User: The target is DNA replication complex GINS protein PSF1.

Target sequence: MSRQTKMFGEKAFDLLKELERSSQTIPAFDDDGVRQVLEEIKAIFEENVAQASSYNASGDRSLWPLLNFRHAALQRNKRCLLAYLYERCRRIKALRWEFGPIIPGDIKQALCEPEVTFFNNYSKSLAAYMCSAGYNQGLPIDLTNNLRPPKSLYIEVRCMEDYGKFELDDGEVIHLKKNSQHYLPRAQVESLVRQGILHHIA

Starting minibinder: SRSAVDVIKEYHRAIENNESKEEILRLLDEGKRLKKEIEEKSPPGSPERELAAFFVRVLKDQTEFIIAYQEFQS

The predicted pose of the binder on its target:
Amino acid sequence: MSRQTKMFGEKAFDLLKELERSSQTIPAFDDDGVRQVLEEIKAIFEENVAQASSYNASGDRSLWPLLNFRHAALQRNKRCLLAYLYERCRRIKALRWEFGPIIPGDIKQALCEPEVTFFNNYSKSLAAYMCSAGYNQGLPIDLTNNLRPPKSLYIEVRCMEDYGKFELDDGEVIHLKKNSQHYLPRAQVESLVRQGILHHIA
Amino acid sequence: SRSAVDVIKEYHRAIENNESKEEILRLLDEGKRLKKEIEEKSPPGSPERELAAFFVRVLKDQTEFIIAYQEFQS
């Protein structure tokens, strides 16, 4: 039993280790590895459903430690996979700032289809923001030409306490947890900075 | 009324059929309502309450994962 659970968690952790080894570039998306982790998650969930259903019929409490152990292993697997996907997304956003709206061909080959879509959607949102930011000046502004966002529009902040969910004007929801860092529009968060909930870093 | 096993079986079918996020959340809410009903009828520490709490925890955690992964795919 415990050997199976440990084996179920190894592939998801390996995805993260390979990603961390490639600190400068984004390695090729491991389609087969992600599929294997998803299959492991499904298999553990189904086994827990079946065992909990058996407990409901029999009342055998000796199964509780196994159910909880398998659930913890399942959650670890999920966290590792989501961490892999989210870190890749973070690096993809950095690619937009470094290379502009067009991905170099060799880097594009390393991305999966959802990641290419994510890049394009992120790039479109950024371009729309730059057009909106230039409206008061009468011209669109391309922030990536300067390789930095202008400070007067967005600020980097550190969250000083657990505030919870905060909704931006575009409907995006962010989670404000103690010590987390965010890049947020100044106008929308200025009151939180004044209250000391957020601390302006730059 | 419905048992915890009936809710989790329906939840499992909804996942297999790629049902909408709204349907998955509805089933999670139904599991939470069932847990409250069992808590009203059963003493603390009873097997029925422990099982209901475990089922709701499992459904909640799986729902959070499905939503997070679906957001990646969109």
């Amino acid at each position: 039993m415990s050997r199976q659970t440990k084996m179920f968690g190894e592939k998801a952790f390996d995805l993260l280790k390979e990603l961390e080894r490639s600190s400068q570039t984004i390695p090729a998306f491991d389609d087969d590895g992600v599929r294997q982790v998803l299959e492991e998650i499904k298999a553990i969930f189904e086994e827990n459903v079946a065992q909990a259903s058996s407990y409901n019929a029999s009342g055998d409490r000796s199964l509780w430690p196994l159910l909880n152990f398998r659930h913890a292993a399942l959650q670890r697997n999920k966290r590792c996979l989501l961490a892999y996907l989210y870190e890749r997304c973070r690096r993809i956003k950095a690619l937009r700032w470094e290379f502009g709206p067009i991905i170099p061909g060799d880097i594009k080959q390393a991305l999966c289809e959802p990641e290419v879509t994510f890049f394009n959607n992120y790039s479109k949102s950024l371009a729309a923001y730059m057009c909106s930011a230039g409206y008061n000046q009468g011209l669109p502004i391309d922030l990536t030409n300067n390789l930095r966002p202008p400070k007067s529009l967005y600020i980097e902040v550190r969250c000083m306490e657990d505030y919870g969910k905060f909704e931006l004007d575009d409907g995006e929801v962010i989670h404000l947890k103690k010590n987390s860092q965010h890049y947020l529009p100044r106008a929308q968060v200025e009151s939180l900075v004044r209250q000391g909930i957020l601390h302006h870093i730059a | 009324s419905r048992s915890a096993v009936d809710v989790i079986k329906e939840y499992h079918r909804a996942i297999e059929n790629n049902e909408s996020k709204e349907e998955i959340l509805r089933l999670l809410d139904e599991g939470k309502r069932l847990k409250k009903e069992i808590e009203e009828k059963s003493p603390p520490g009873s097997p029925e309450r422990e099982l209901a709490a475990f089922f709701v925890r499992v459904l909640k955690d799986q729902t959070e994962f499905i939503i997070a992964y679906q957001e990646f795919q969109s």

All structures and effects discussed here are computed predictions, not measurements.

The first variant makes D61I and A68L in binder helix 3. D61 hydrogen-bonds to target H71 and touches Q75, while A68 rests on target L82. What happens?

Advisor: Predicted binding is reduced, and no reliable pose emerges. Isoleucine cannot keep the hydrogen bond, and leucine may crowd L82. The starting design remains the reference.

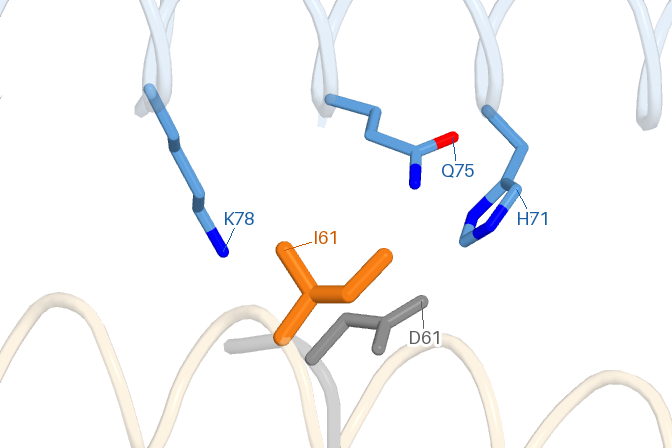
D61I beside target H71, Q75 and K78, with the old side chain gray, the new one orange and target residues blue. Here and below, any dashes link polar atoms that lie close in one sampled model; a bond that most other predictions lack is treated as absent in the text.

User: What about E16N with F65N? In helix 1, E16 lies near the like-charged target E46. In helix 3, F65 contacts target L38, I41, K78, L81 and L82.

Advisor: The pair is predicted to weaken binding greatly. The pose is uncertain, but small, polar asparagine probably cannot fill F65's largely hydrophobic pocket.

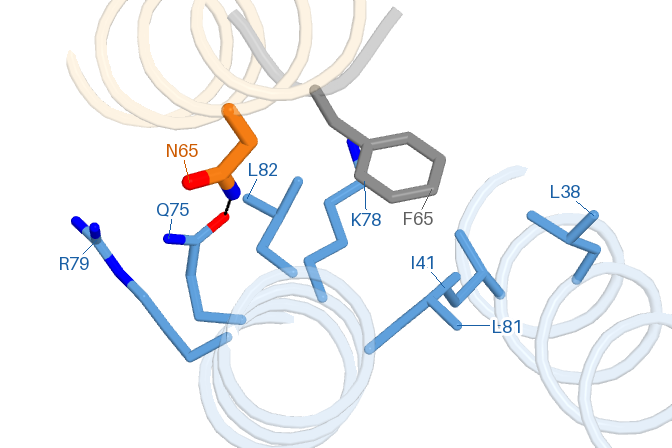
F65N among target L38, I41, K78, L81 and L82.

User: And Y11I with F72R? Y11 leans on target F45, and F72 on target F29, L85, C89, P114 and E115.

Advisor: This variant underperforms in silico, without a dependable pose. It removes two aromatic rings and may put a charge against mostly nonpolar surface.

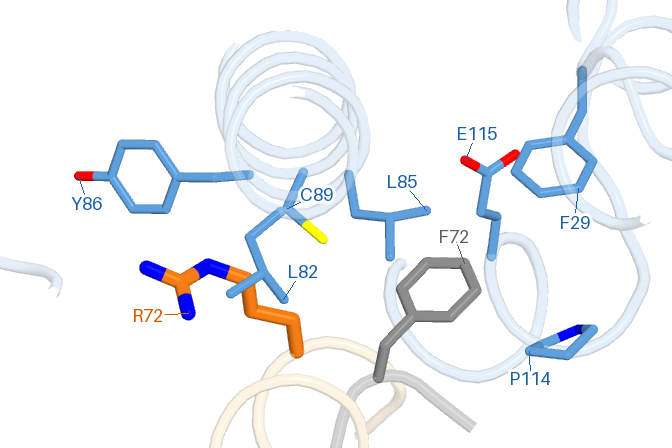
F72R near target F29, L85, C89, P114 and E115.

User: Suppose I8L, where I8 touches target V49, accompanies F65H in the hydrophobic pocket?

Advisor: Predicted binding is sharply reduced, and the binder's placement is unclear. Histidine may be too polar for the pocket, though I8L could contribute.

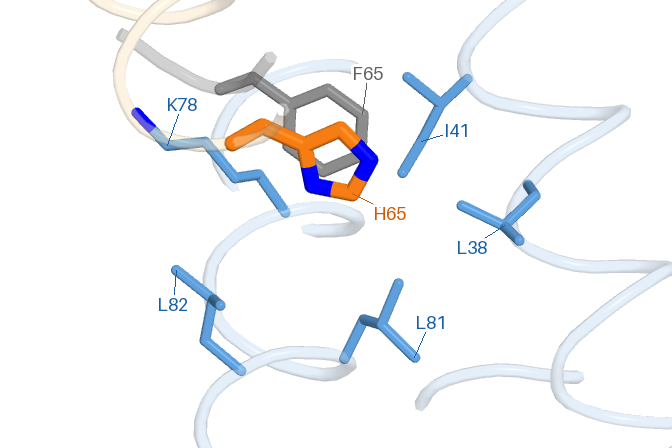
F65H with target L38, I41, K78, L81 and L82.

User: How about Y69W, F72Y and Q73W, at the end of helix 3? Y69 contacts target L38 and L85, F72 covers the patch around target F29, and Q73 grazes target P114.

Advisor: Predicted binding is essentially unchanged, so the reference stays. The pose shifts: W69 meets target F29, L85 and P114, W73 reaches L38, and Y72 has no lasting contact. The tryptophans may compensate for that loss.

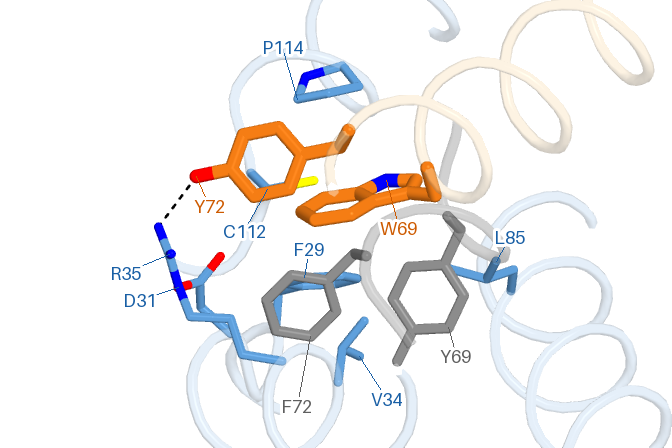
Y69W and F72Y near target F29, L85 and P114, with the reference binder overlaid on the variant's pose.

User: What do Q62W and F65W do? Q62 touches target F45 and hydrogen-bonds to K78, next to F65's pocket.

Advisor: They underperform badly in silico and give no trustworthy pose. Two tryptophans a helical turn apart may be too bulky.

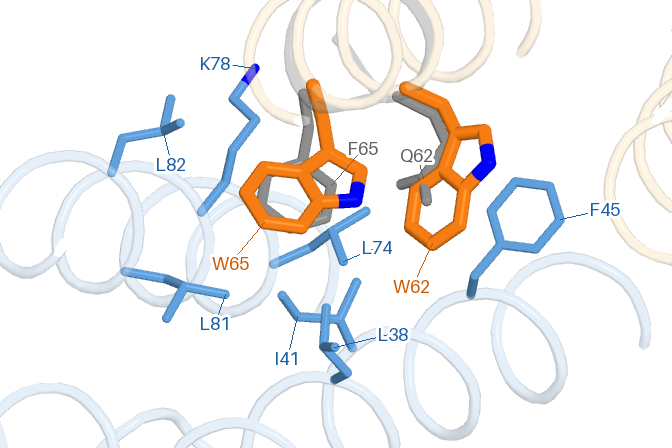
Q62W and F65W near target I41, F45, K78 and L81.

User: Take F54W, Q62D and Y69V, along helix 3. F54 lies against target W64 and L67, Q62 against F45 and K78, and Y69 against L38 and L85.

Advisor: Together they are predicted to weaken binding. With no convincing pose, the cause is open: W54 may crowd its site, or the shorter D62 and V69 may lose packing.

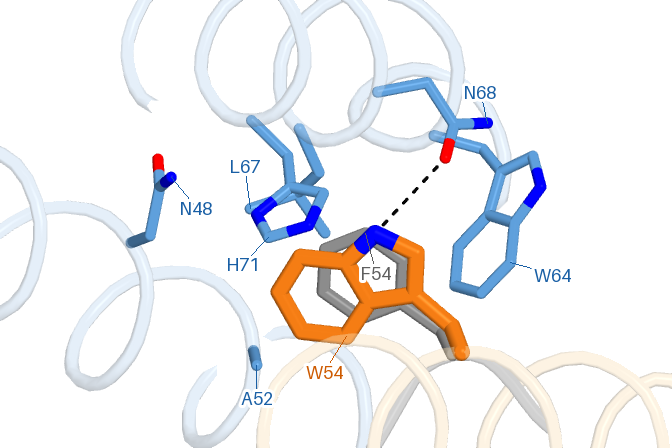
F54W near target W64, L67 and H71.

User: And F54L with A68F, changing the residues on target W64 and L67 and on target L82?

Advisor: Predicted binding is greatly reduced, with the pose unresolved. Leucine gives up aromatic contact with W64, while phenylalanine may not fit where alanine sits.

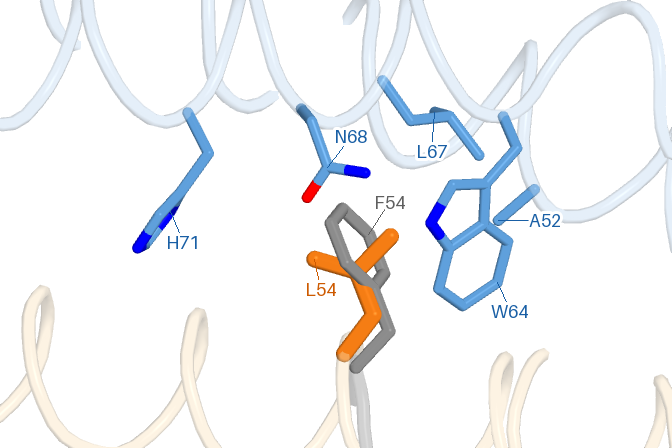
F54L beside target A52, W64 and L67.

User: What about V58L and Q62H, midway along helix 3? V58 touches target F45 and H71, and Q62 contacts F45 and K78.

Advisor: Predicted binding is greatly improved, and this becomes the reference. L58 contacts target F45 and N48. H62 keeps the F45 contact and the K78 hydrogen bond, and also packs against K78. Both plausibly fill the space around F45 better, although binder V5 and I15 lose contacts.

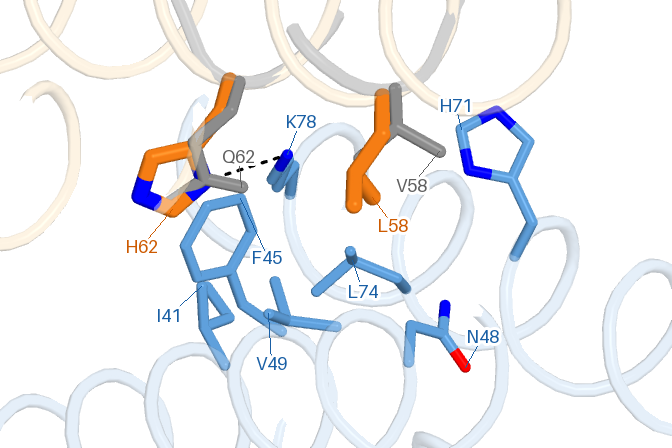
V58L and Q62H around target F45, N48 and K78.

User: Then L58M with L59F? L58 sits on target F45 and N48, while L59 only brushes F45.

Advisor: Predicted binding is about the same, so neither is kept. M58 adds target V49 and F59 settles against F45, but binder E16 loses a salt bridge to target K42, perhaps offsetting the extra packing.

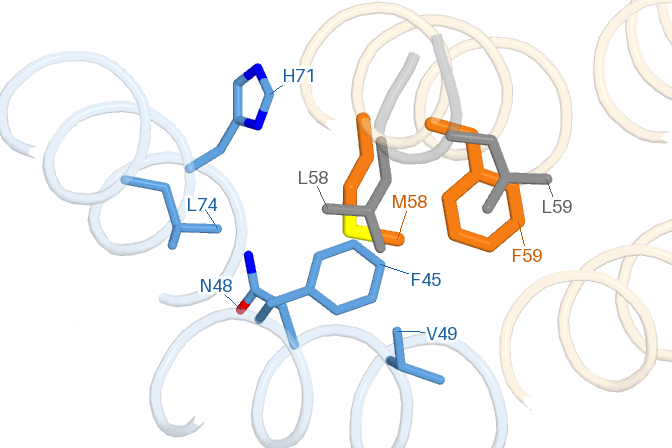
L58M and L59F near target F45, N48 and V49.

User: How do S1G, I8V and Q73L fare? S1, in the opening loop, has no stable target contact, I8 touches target V49, and L73 replaces a glutamine that skims target P114.

Advisor: They outperform the reference in silico and are carried forward. Their own contacts stay similar. Binder H12 gains target F45, while the E16 salt bridge and binder L51's contact with target Y55 disappear. These changes do not clearly explain the gain.

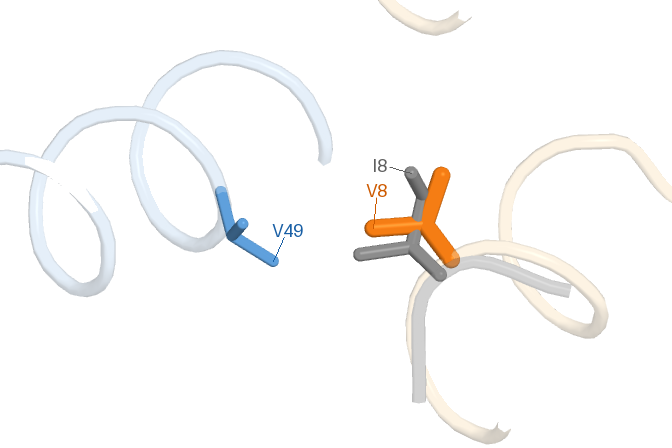
I8V beside target V49.

User: Consider F54K, L58E and D61W. F54 now contacts target N48, A52, W64, L67 and H71, L58 meets F45 and N48, and D61 touches H71 and hydrogen-bonds to Q75.

Advisor: These are predicted to weaken binding severely, leaving no credible pose. Burying two charges in place of hydrophobic residues is probably costly, and W61 adds bulk at a polar site.

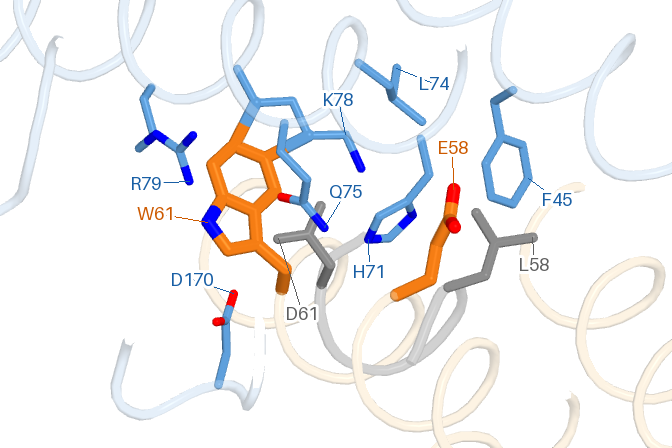
L58E and D61W near target F45, H71, Q75 and K78.

User: What if L58, on target F45 and N48, and D61, on target H71 and Q75, change through L58F and D61I?

Advisor: Predicted binding is much reduced. F58 adds target H71 and L74, and I61 touches Q75 and K78. However, position 61 loses its hydrogen bond, as does binder R57 with target N68. The added packing apparently cannot replace those polar links.

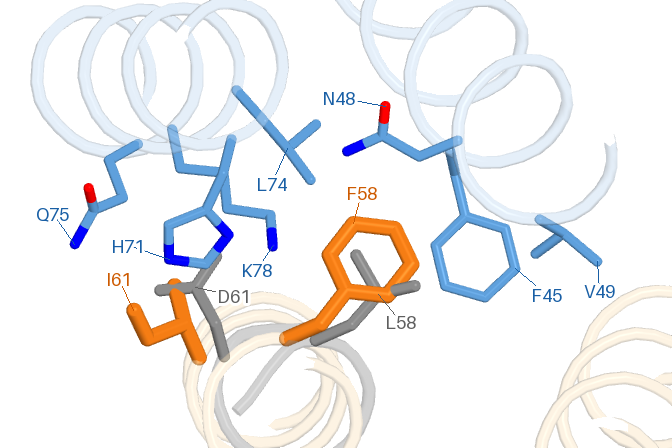
L58F and D61I near target F45, H71, L74 and Q75.

User: And L51F, L59A and L73E? In helix 3, L51 contacts target A52 and N56, L59 now rests on F45, and L73 grazes P114.

Advisor: The variant strongly underperforms in silico. F51 adds target S53 and E73 still grazes P114, but A59 leaves F45. Binder V8, H12 and F55 lose contacts too, suggesting looser packing along target F45, V49 and A52.

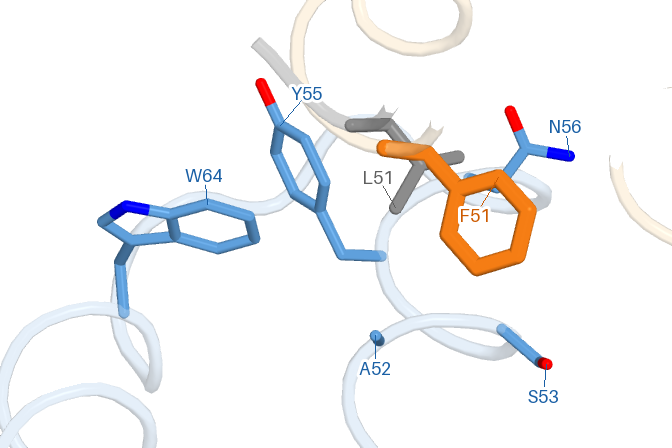
L51F near target A52, S53 and N56.

User: What happens with L58V, H62Q and L73A? The first two restore the starting residues around target F45 and K78, and the third trims the leucine near P114.

Advisor: Predicted binding is heavily reduced. V58 trades target N48 for H71, Q62 keeps its K78 hydrogen bond but loses the packing there, and binder D61 loses its bond to Q75. A73 remains peripheral. This supports L58 and H62 as a pair without separating their effects.

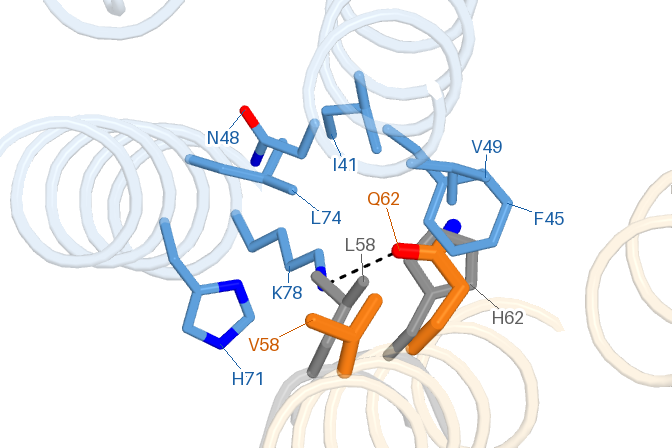
L58V and H62Q around target F45, N48 and K78.

User: How about H12M with E64P? In helix 1, H12 touches target F45 and hydrogen-bonds to E46. In helix 3, E64 makes no consistent target contact.

Advisor: The pair is predicted to strengthen binding and becomes the reference. M12 lies across target F45, E46 and V49, and binder E16 regains its salt bridge to K42. Methionine may suit this partly hydrophobic surface. P64 stays off the target but could contribute by altering the helix.

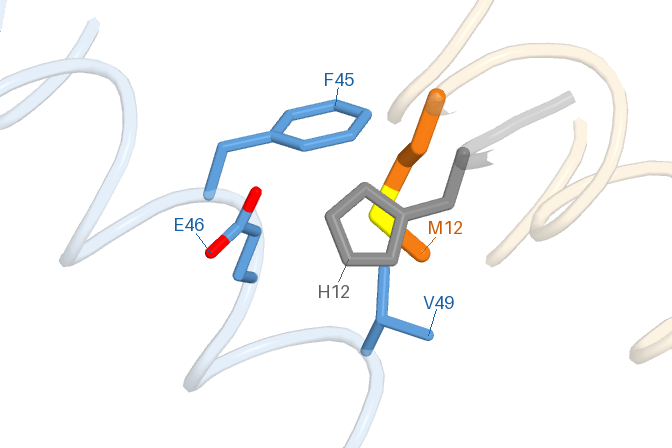
H12M against target F45, E46 and V49.

User: What about F54L, H62W and F65W? F54 contacts target N48, A52, W64 and L67, H62 meets F45 and K78, and F65 fills the pocket by L81.

Advisor: Predicted binding is drastically reduced, and no firm pose forms. As with similar earlier mutations, lost aromatic packing at 54 and crowding at 62 and 65 are plausible causes.

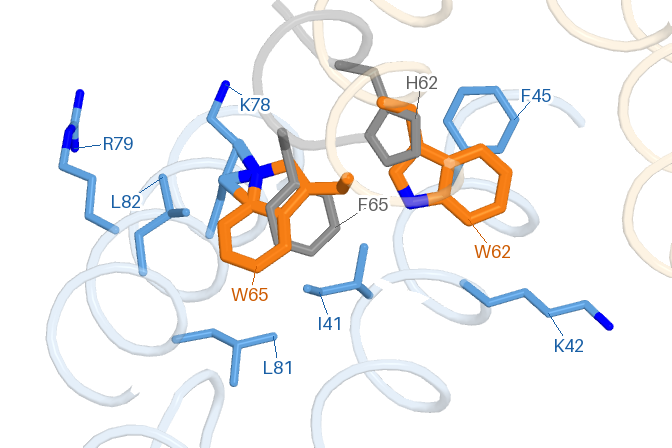
H62W and F65W near target I41, F45, K78 and L81.

User: Which design is best overall, and what does this target want?

Advisor: The best carries S1G, I8V, H12M, V58L, Q62H, E64P and Q73L. Its predicted binding is greatly improved over the start, with a confidently modelled interface.

Final sequence: GRSAVDVVKEYMRAIENNESKEEILRLLDEGKRLKKEIEEKSPPGSPERELAAFFVRLLKDHTPFIIAYQEFLS

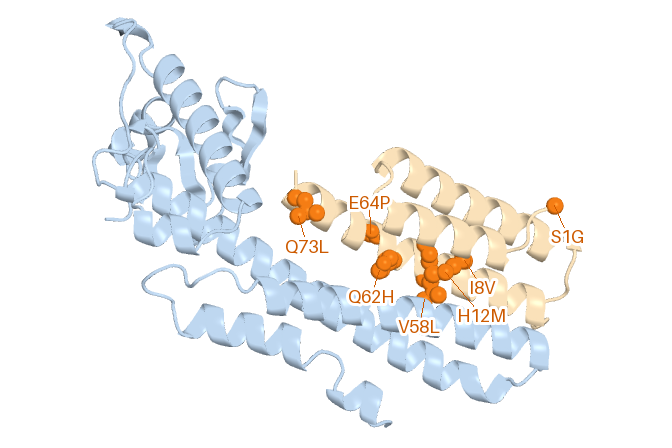
The whole final complex, with the target pale blue, the binder pale orange and side chains that differ from the start as orange spheres.

The predictions favor a hydrophobic stripe along binder helix 3: F54 against target W64 and L67, F65 in the pocket of target L38, I41, L81 and L82, a small A68, and aromatics at 69 and 72 near target L85. Around target F45, they favor leucine or methionine at 58 and H62 bonded to target K78, with Y11, M12 and V8 from helix 1 covering F45 and V49. Polar partners complete the fit: binder D61 with target H71, R57 with N68, E50 with R61, and E16 with K42.

They disfavor polar or charged replacements at the hydrophobic anchors, paired tryptophans at 62 and 65, larger residues at 68, and hydrophobic ones at 61. Since every variant combines mutations, these preferences for single positions remain inferences.